Mutations in a nanobody modelled against the protease Prp

Our target is the ribosomal processing cysteine protease Prp, from Eubacteriaceae: MIQINVWEDEEQKIKKFLVKGHAGYGEEGWDIVCSAVSALTIATLNGLTEYVSIPLDIEIEDGYVYCAITTKMSKLQTIQSQAILQTMKLAFENIVDEYGEYVKMDKMKI

Our starting binder is a nanobody of 114 residues: QVQLVESGGGLVQVGGSLRLSCVVSGSVSSMLLIGWYRQAPGKRREMVADIFFLGAINYAGSVKGRFTISRDNAKKTSYLQMNNVKPEDTGVYYCRLINPRPYWGQGTQVTVSS

Structure prediction before any mutation:
């Protein structure tokens, strides 16, 4: 089971997310879902760090990624980061809708 | 600084086996995506195999069933076990890490002789 947590503020802006779990080798559906979630996570982190260029609080371990925005951002950086993060959330929601046996997502309030 | 150091390349006979290693050093706690690419003379660099942080493994069709990728997170190392090698496996093999930006090793030469 892959677990996705997303933390939003009162304006529904994403401030933190967590992706954790492990794929089983040779399990039907696991490799596809695992690859999709992994690729979206990596693309989001890369966009935030390399394109928006904001410092992130990132923890990466085997089967575990945590990301939090803890610094002040400009108006432009806020718009850019939320576009990336909301895109990630929408994509995760679609994956959960189709593959709910393998992945779940919980929305949390800060 | 992040550095990727490949080892284990060399000369191998057709049908033989070879094991490549890639050690990641520097300020890296884990590996989001670690994998292997190769480049033959006059050809584009191509993906061979990779492993994501959630454990998904991908292989190029030309190596599936013959090569096995693995990783040791405690040692920050990836291995490529190459079995039943063919002449078309000849090339420079590069380690690639994404964390979250990409890093490349310098490459190790693999030459398959008949």
């Amino acid at each position: 089971m892959i677990q996705i947590n997303v933390w939003e503020d009162e304006e529904q802006k994403i401030k933190k997310f967590l992706v954790k779990g492990h794929a089983g080798y040779g399990e039907e559906g696991w490799d596809i879902v695992c690859s999709a979630v992994s690729a979206l996570t990596i693309a989001t982190l890369n966009g935030l760090t390399e394109y928006v260029s904001i410092p992130l609080d990132i923890e990466i371990e085997d089967g575990y990624v945590y990301c939090a925005i803890t610094t002040k951002m400009s108006k432009l950086q806020t718009i850019q980061s939320q576009a990336i993060l909301q895109t990630m959330k929408l994509a995760f929601e679609n994956i959960v809708d189709e593959y709910g046996e393998y992945v779940k997502m919980d929305k949390m309030k800060i | 600084q992040v550095q990727l150091v490949e080892s284990g390349g060399g000369l191998v006979q057709v049908g033989g086996s070879l094991r490549l290693s890639c050690v990641v050093s520097g300020s890296v706690s884990s590996m989001l995506l670690i994998g292997w690419y190769r480049q033959a003379p006059g050809k584009r660099r191509e993906m061979v195999a990779d492993i994501f942080f959630l454990g998904a493994i991908n292989y190029a069709g030309s190596v599936k069933g013959r090569f096995t990728i693995s990783r040791d997170n405690a040692k920050k190392t990836s291995y490529l076990q190459m079995n039943n090698v063919k002449p078309e496996d000849t090339g420079v093999y590069y380690c690639r890490l994404i964390n979250p930006r990409p890093y490349w090793g310098q490459g190790t030469q693999v030459t398959v002789s008949s």

The site combines a helical stretch of the target, from Cys34 to Glu50, with neighbouring strands and loops, including Val19 to Ala23 and Ile58 to Val65. The nanobody approaches it with all three CDR loops, while its framework Asn73 hydrogen-bonds to target Asp62. Numbering runs sequentially along each chain, with no antibody scheme.

The structures here are all computed, so every effect on binding is a prediction, not a measurement. Each trial is built on and compared with the best design so far, which we call the template.

The first trial combines Leu33Lys in CDR1 with Pro100Arg in CDR3, and it scores below the template. Leu33 only grazes target Ile42, while Pro100 rests against the target helix at Leu45, Asn46 and Thr49. The variant cannot be placed reliably. Long, charged side chains may suit this partly hydrophobic surface poorly, but we cannot separate the two mutations.

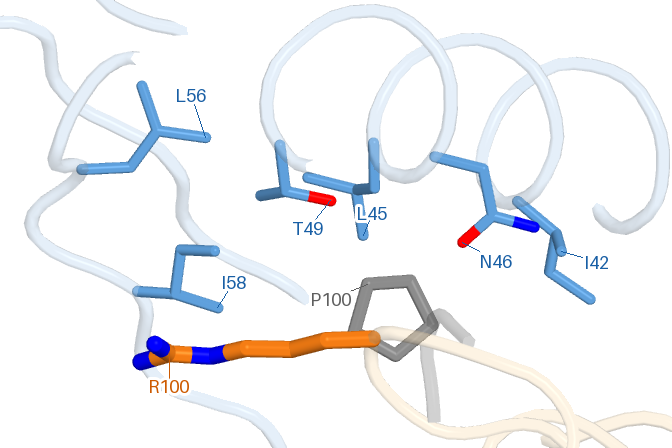
Pro100Arg near target Leu45, Asn46 and Thr49, with the old side chain gray, the new one orange and target residues blue. In every panel, a dashed line is a polar contact in that particular model; some don't hold up in repeat predictions, and the text doesn't count them.

Next comes Leu54Tyr in CDR2, which is predicted to diminish binding sharply. Leu54 nestles among target Ile2, Lys20, Gly21, Cys34, Val37 and Gly63, and its backbone hydrogen-bonds to that of Ala23. With tyrosine, no dependable pose emerges. A rigid ring with a polar tip is probably too much for this pocket.

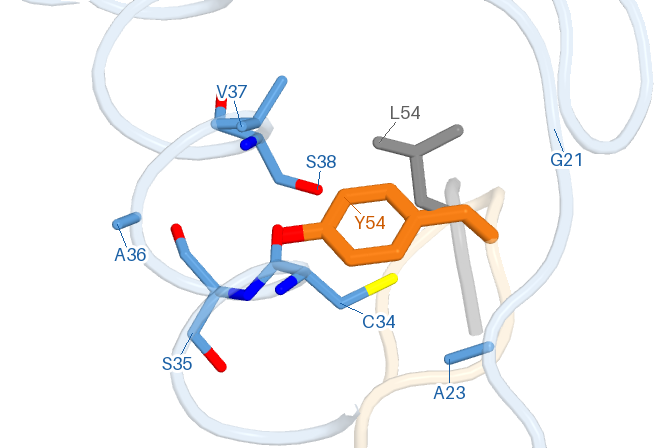
Leu54Tyr laid onto the earlier design's pose, near target Gly21, Ala23, Cys34 and Val37.

With Leu54Gly, predicted affinity decreases. Glycine removes the side chain that fills that same pocket and loosens the loop, and the binder's position becomes uncertain. The backbone hydrogen bond needs no side chain, so the leucine itself seems to contribute.

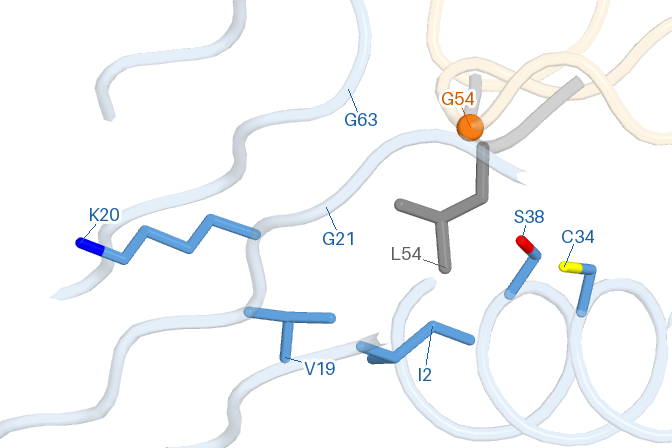
Leu54Gly among target Ile2, Lys20, Gly21, Cys34 and Gly63.

The fourth trial pairs Phe53Leu in CDR2 with Arg101Ser in CDR3, and the predicted effect is strongly negative. Phe53 lies between helix and strands, touching target Val19, Ser38, Thr41, Gly63, Tyr64 and Val65, with a backbone hydrogen bond to Gly63. Arg101 forms a salt bridge with target Glu50. The variant has no trustworthy pose, and either the lost ring or the lost charge could be responsible.

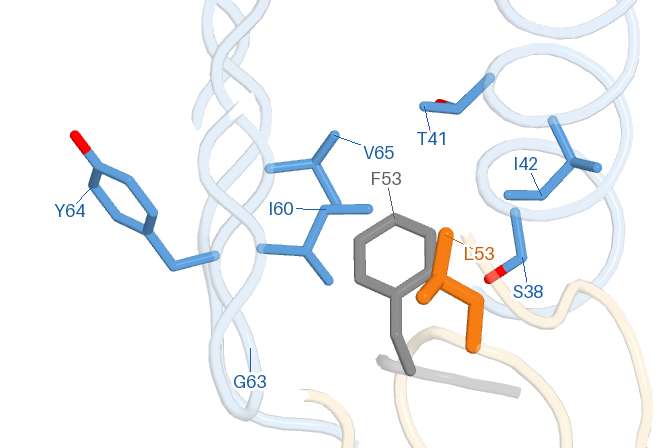
Phe53Leu beside target Ser38, Thr41, Gly63, Tyr64 and Val65.

Ser29Asn with Leu32Phe, both in CDR1, is expected to hurt. Ser29 just brushes target Ile60, whereas Leu32 sits in a hydrophobic patch made by target Ile42, Leu45 and Ile60. The model settles on no clear arrangement. Phenylalanine may crowd the patch, although the asparagine could also be at fault.

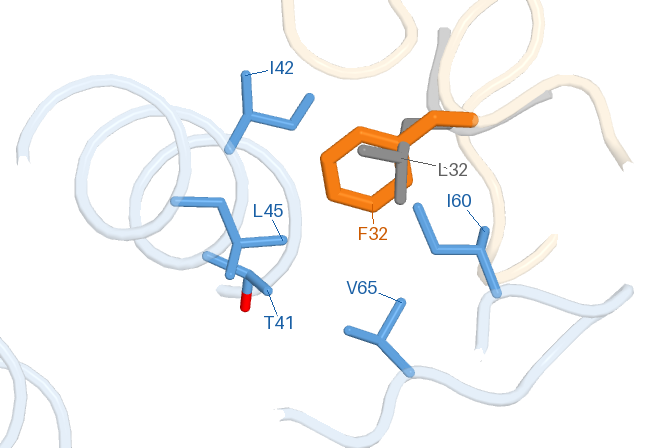
Leu32Phe facing target Ile42, Leu45 and Ile60.

Phe52Leu, in CDR2, scores about level with the template. The phenylalanine covers target Ser38 and Ile42, and leucine reaches only Ser38. Elsewhere, binder Pro100 gains a backbone hydrogen bond to target Asn46, and binder Asn73 loses its packing against target Asp62. The ring appears dispensable, but the mutation is not kept.

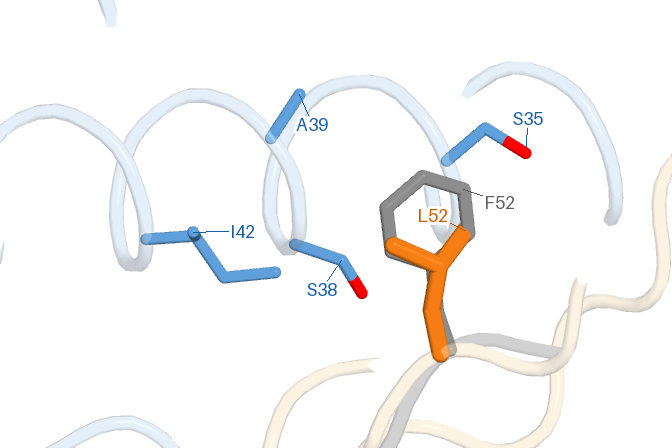
Phe52Leu next to target Ser38 and Ile42.

Now take Leu32Thr in CDR1 with Ala56Leu in CDR2, a pair that scores far below the template. Threonine offers less hydrophobic surface to the target's Ile42 patch, and leucine adds bulk where the little Ala56 meets target Cys34 and Ser35. Without a credible pose, underfilling one spot and overfilling the other are both plausible explanations.

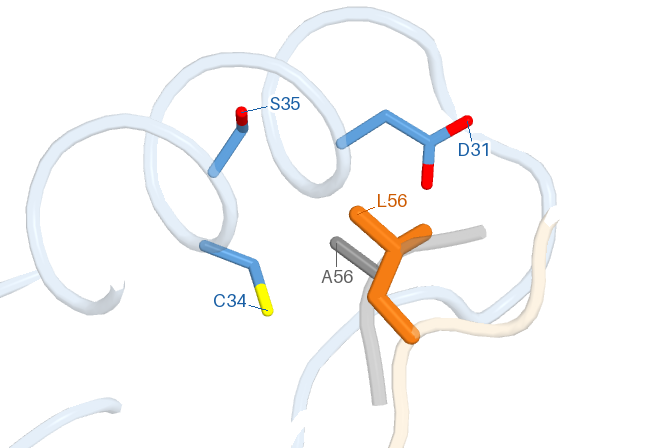
Ala56Leu near target Asp31, Cys34 and Ser35.

For Phe53Lys, predicted affinity decreases steeply. This single mutation swaps the ring lying against target Val19, Tyr64 and Val65 for a flexible, charged chain, and the complex is no longer modelled with confidence. The likely cost is lost packing, together with a charge placed in largely nonpolar surroundings.

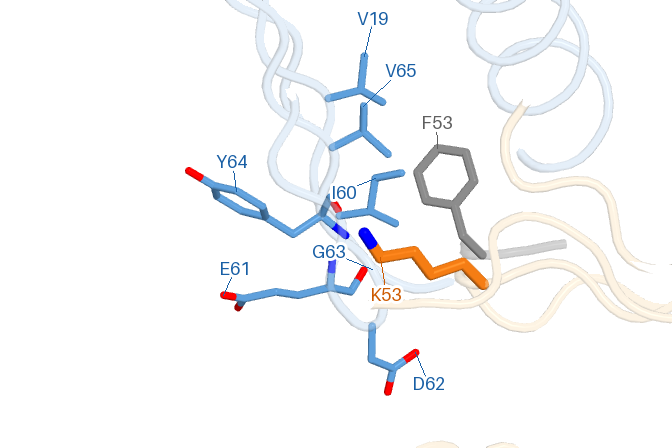
Phe53Lys laid onto the earlier design's pose, near target Val19, Gly63, Tyr64 and Val65.

Ile98Leu, in CDR3, leaves predicted binding essentially unchanged. Isoleucine only skims target Ile42, and leucine settles against it more fully. That closer hydrophobic contact brings no evident gain, and the template stays.

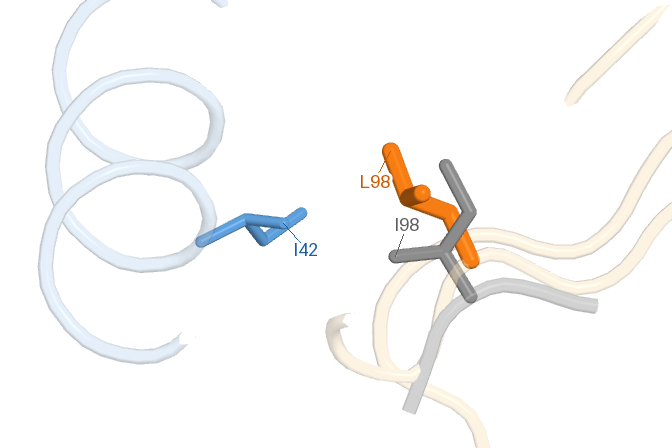
Ile98Leu beside target Ile42.

In the tenth trial, Phe53Leu with Ile57Val, both in CDR2, is expected to hurt a great deal. Ile57 has no lasting contact with the target, and the variant's placement is unresolved. Suspicion falls on position 53, since leucine cannot reproduce the broad, flat face of a ring, though an indirect effect of the valine remains possible.

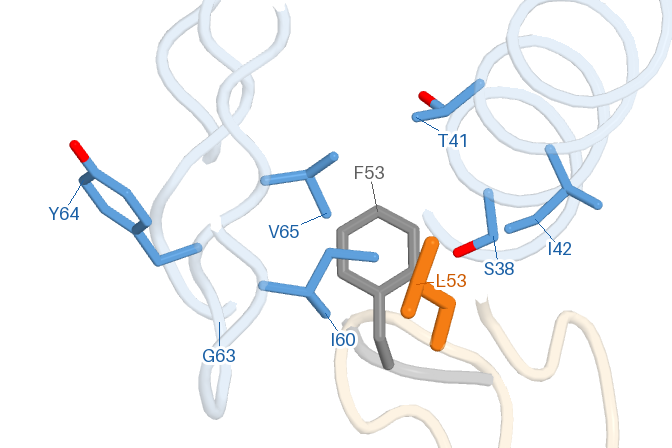
Phe53Leu among target Thr41, Gly63, Tyr64 and Val65.

Ser30Gly, in CDR1, is predicted to boost binding. Serine leans on target Ile60, while glycine hardly reaches it, so the contacts do not explain the gain. Perhaps glycine lets the loop adopt a more comfortable backbone shape. This variant becomes the template.

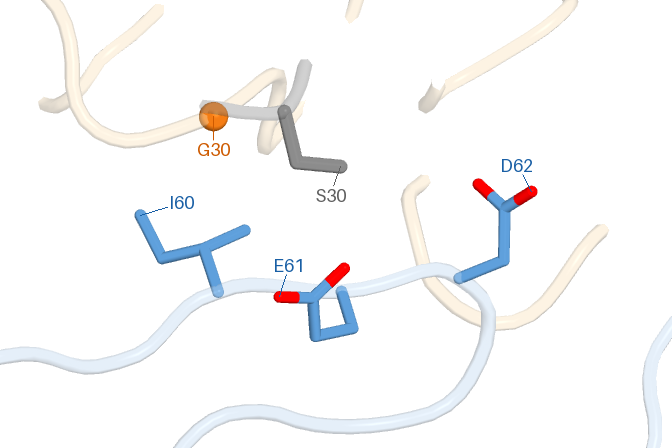
Ser30Gly near target Ile60, Glu61 and Asp62.

With Ile98Gln, the predicted effect is positive. Glutamine lies against target Ile42, which isoleucine only skims, while binder Pro100 loses touch with target Thr49. Leucine also reached Ile42 without a benefit, so that contact alone is an unlikely explanation. A polar tip may suit this edge of the interface, though no new hydrogen bond appears. We carry Gln98 forward.

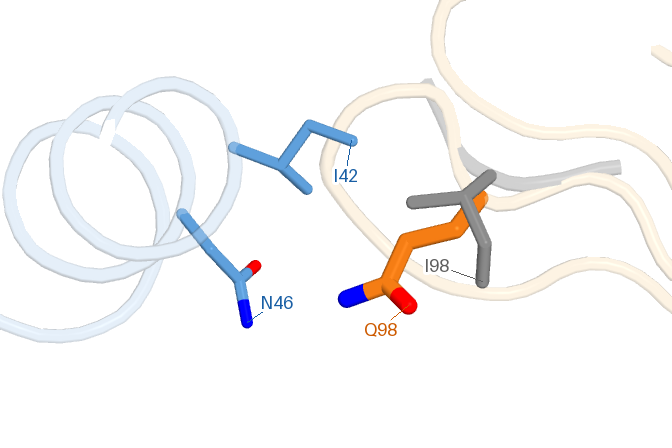
Ile98Gln alongside target Ile42 and Asn46.

Leu54Val scores below this template. Valine keeps the backbone hydrogen bond to target Ala23 and still touches Ile2 and Gly21, but it gives up Val19, Lys20, Cys34, Val37 and Gly63. Binder Leu32 picks up target Val65, and binder Phe53 loses target Thr41. The shorter side chain apparently leaves the pocket underfilled.

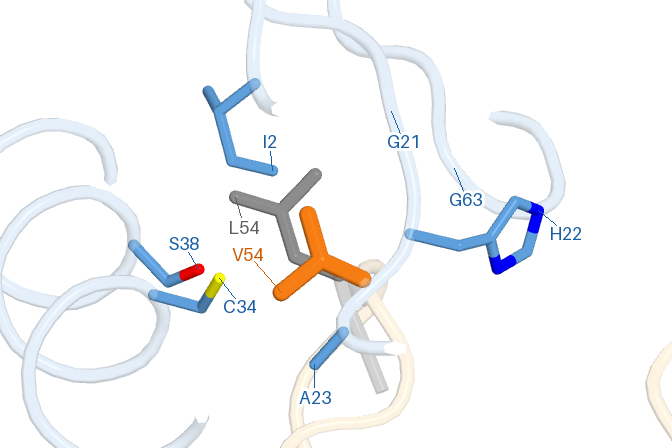
Leu54Val among target Ile2, Gly21, Ala23 and Cys34.

When Phe52Ser is combined with Pro102Ile in CDR3, predicted affinity increases. The ring's contacts with target Ser35, Ser38 and Ile42 give way to a hydrogen bond from serine to Ser38. Position 102 makes no persistent contact before or after.

The surroundings shift too. Binder Leu33 now meets target Ile42, and binder Pro100 regains Thr49 and hydrogen-bonds to Asn46 through its backbone. Meanwhile, binder Leu32, Phe53 and Leu54 lose target Ile60, Ser38 and Ile2, respectively. A small polar residue may let the binder sit better on the helix, but replacing the proline could also reshape CDR3, so neither mutation earns the credit alone. Both enter the template.

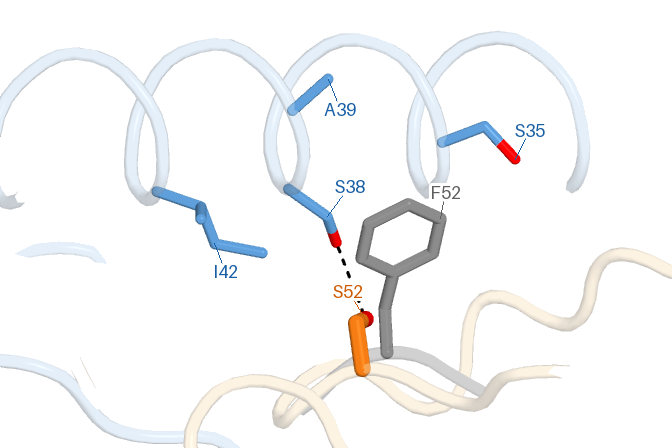
Phe52Ser beside target Ser35, Ser38 and Ile42.

Gly55Tyr, in CDR2, has a roughly neutral predicted effect. Glycine makes only glancing contact with target Ala23 and Cys34. Tyrosine lies against Ala23 and Asp62 and hydrogen-bonds to the latter, but the bond from binder Pro100 to target Asn46 disappears. Gain and loss may cancel, and we keep the glycine.

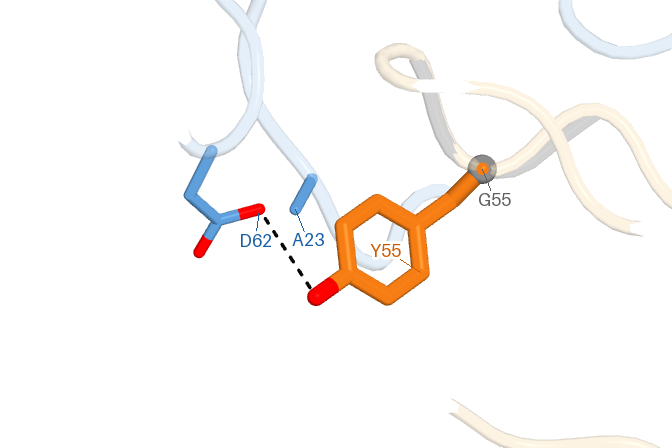
Gly55Tyr next to target Ala23 and Asp62.

Leu54Phe together with Asn99Asp in CDR3 is predicted to diminish binding greatly. In this template, Leu54 touches target Gly21, Val37 and Gly63. Phenylalanine adds Ile2, Lys20 and Cys34 but loses Val37, while position 99 stays at the fringe of target Ile60. Binder Leu32 recovers Ile60, but binder Phe53 loses target Val19 and binder Pro100 loses target Thr49. The ring may displace its neighbour, or the new negative charge may be unwelcome on an acidic target.

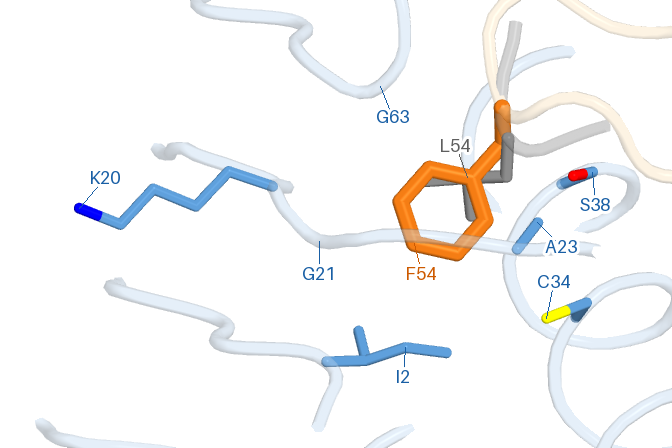
Leu54Phe among target Ile2, Lys20, Gly21, Cys34 and Gly63.

Ser29Trp with Leu32Ile scores far below the template. Ser29 by now hydrogen-bonds to the backbone of target Ile60, and tryptophan trades that bond for slight contact with Ile58 and Ile60. Isoleucine at 32 keeps target Ile42 but exchanges Leu45 for Ile60. Binder Arg101 recovers a salt bridge with target Glu50, while Pro100 loses its bond to Asn46. The missing hydrogen bonds and altered packing could both contribute.

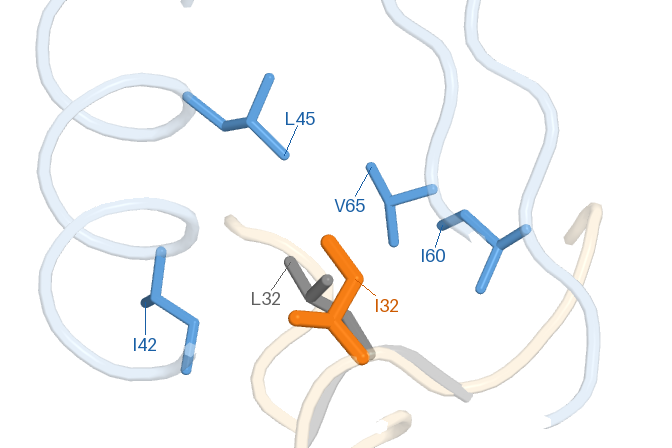
Leu32Ile facing target Ile42, Leu45, Ile60 and Val65.

The best design overall carries Ser30Gly, Phe52Ser, Ile98Gln and Pro102Ile. It scores far above the starting nanobody, and its interface is modelled with confidence.

Here is its sequence: QVQLVESGGGLVQVGGSLRLSCVVSGSVSGMLLIGWYRQAPGKRREMVADISFLGAINYAGSVKGRFTISRDNAKKTSYLQMNNVKPEDTGVYYCRLQNPRIYWGQGTQVTVSS

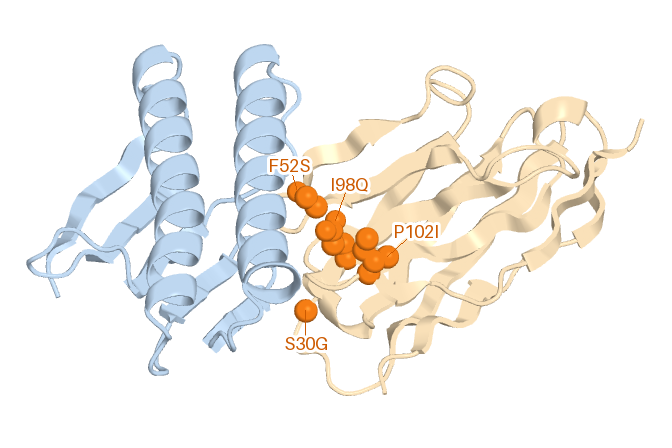
The final complex, with the target pale blue, the binder pale orange and side chains that differ from the start as orange spheres.

So what does Prp want from a binder? Above all, the predictions favor a hydrophobic pair in CDR2: phenylalanine at 53, against target Val19, Thr41, Tyr64 and Val65, and leucine at 54, against target Gly21, Val37 and Gly63. They disfavor lysine at 53 and either shrinking 54 or giving it a tyrosine. Leucine at 53 and phenylalanine at 54 also look unpromising, though each is tested only alongside another mutation.

Along the target helix, the favored design keeps Leu32 against target Ile42 and Leu45, a small Ala56 by target Cys34 and Ser35, and Pro100 and Arg101 on the stretch from target Leu45 to Glu50. The evidence for these comes from paired mutations and is less certain.

Around that core, the predictions favor small or polar residues: glycine at 30, glutamine at 98, serine at 29 bonding to the backbone of target Ile60, and serine at 52 bonding to target Ser38, introduced together with Ile102. Avoid adding bulk or charge to the hydrophobic core, and do not assume that an extra contact means a gain in predicted binding.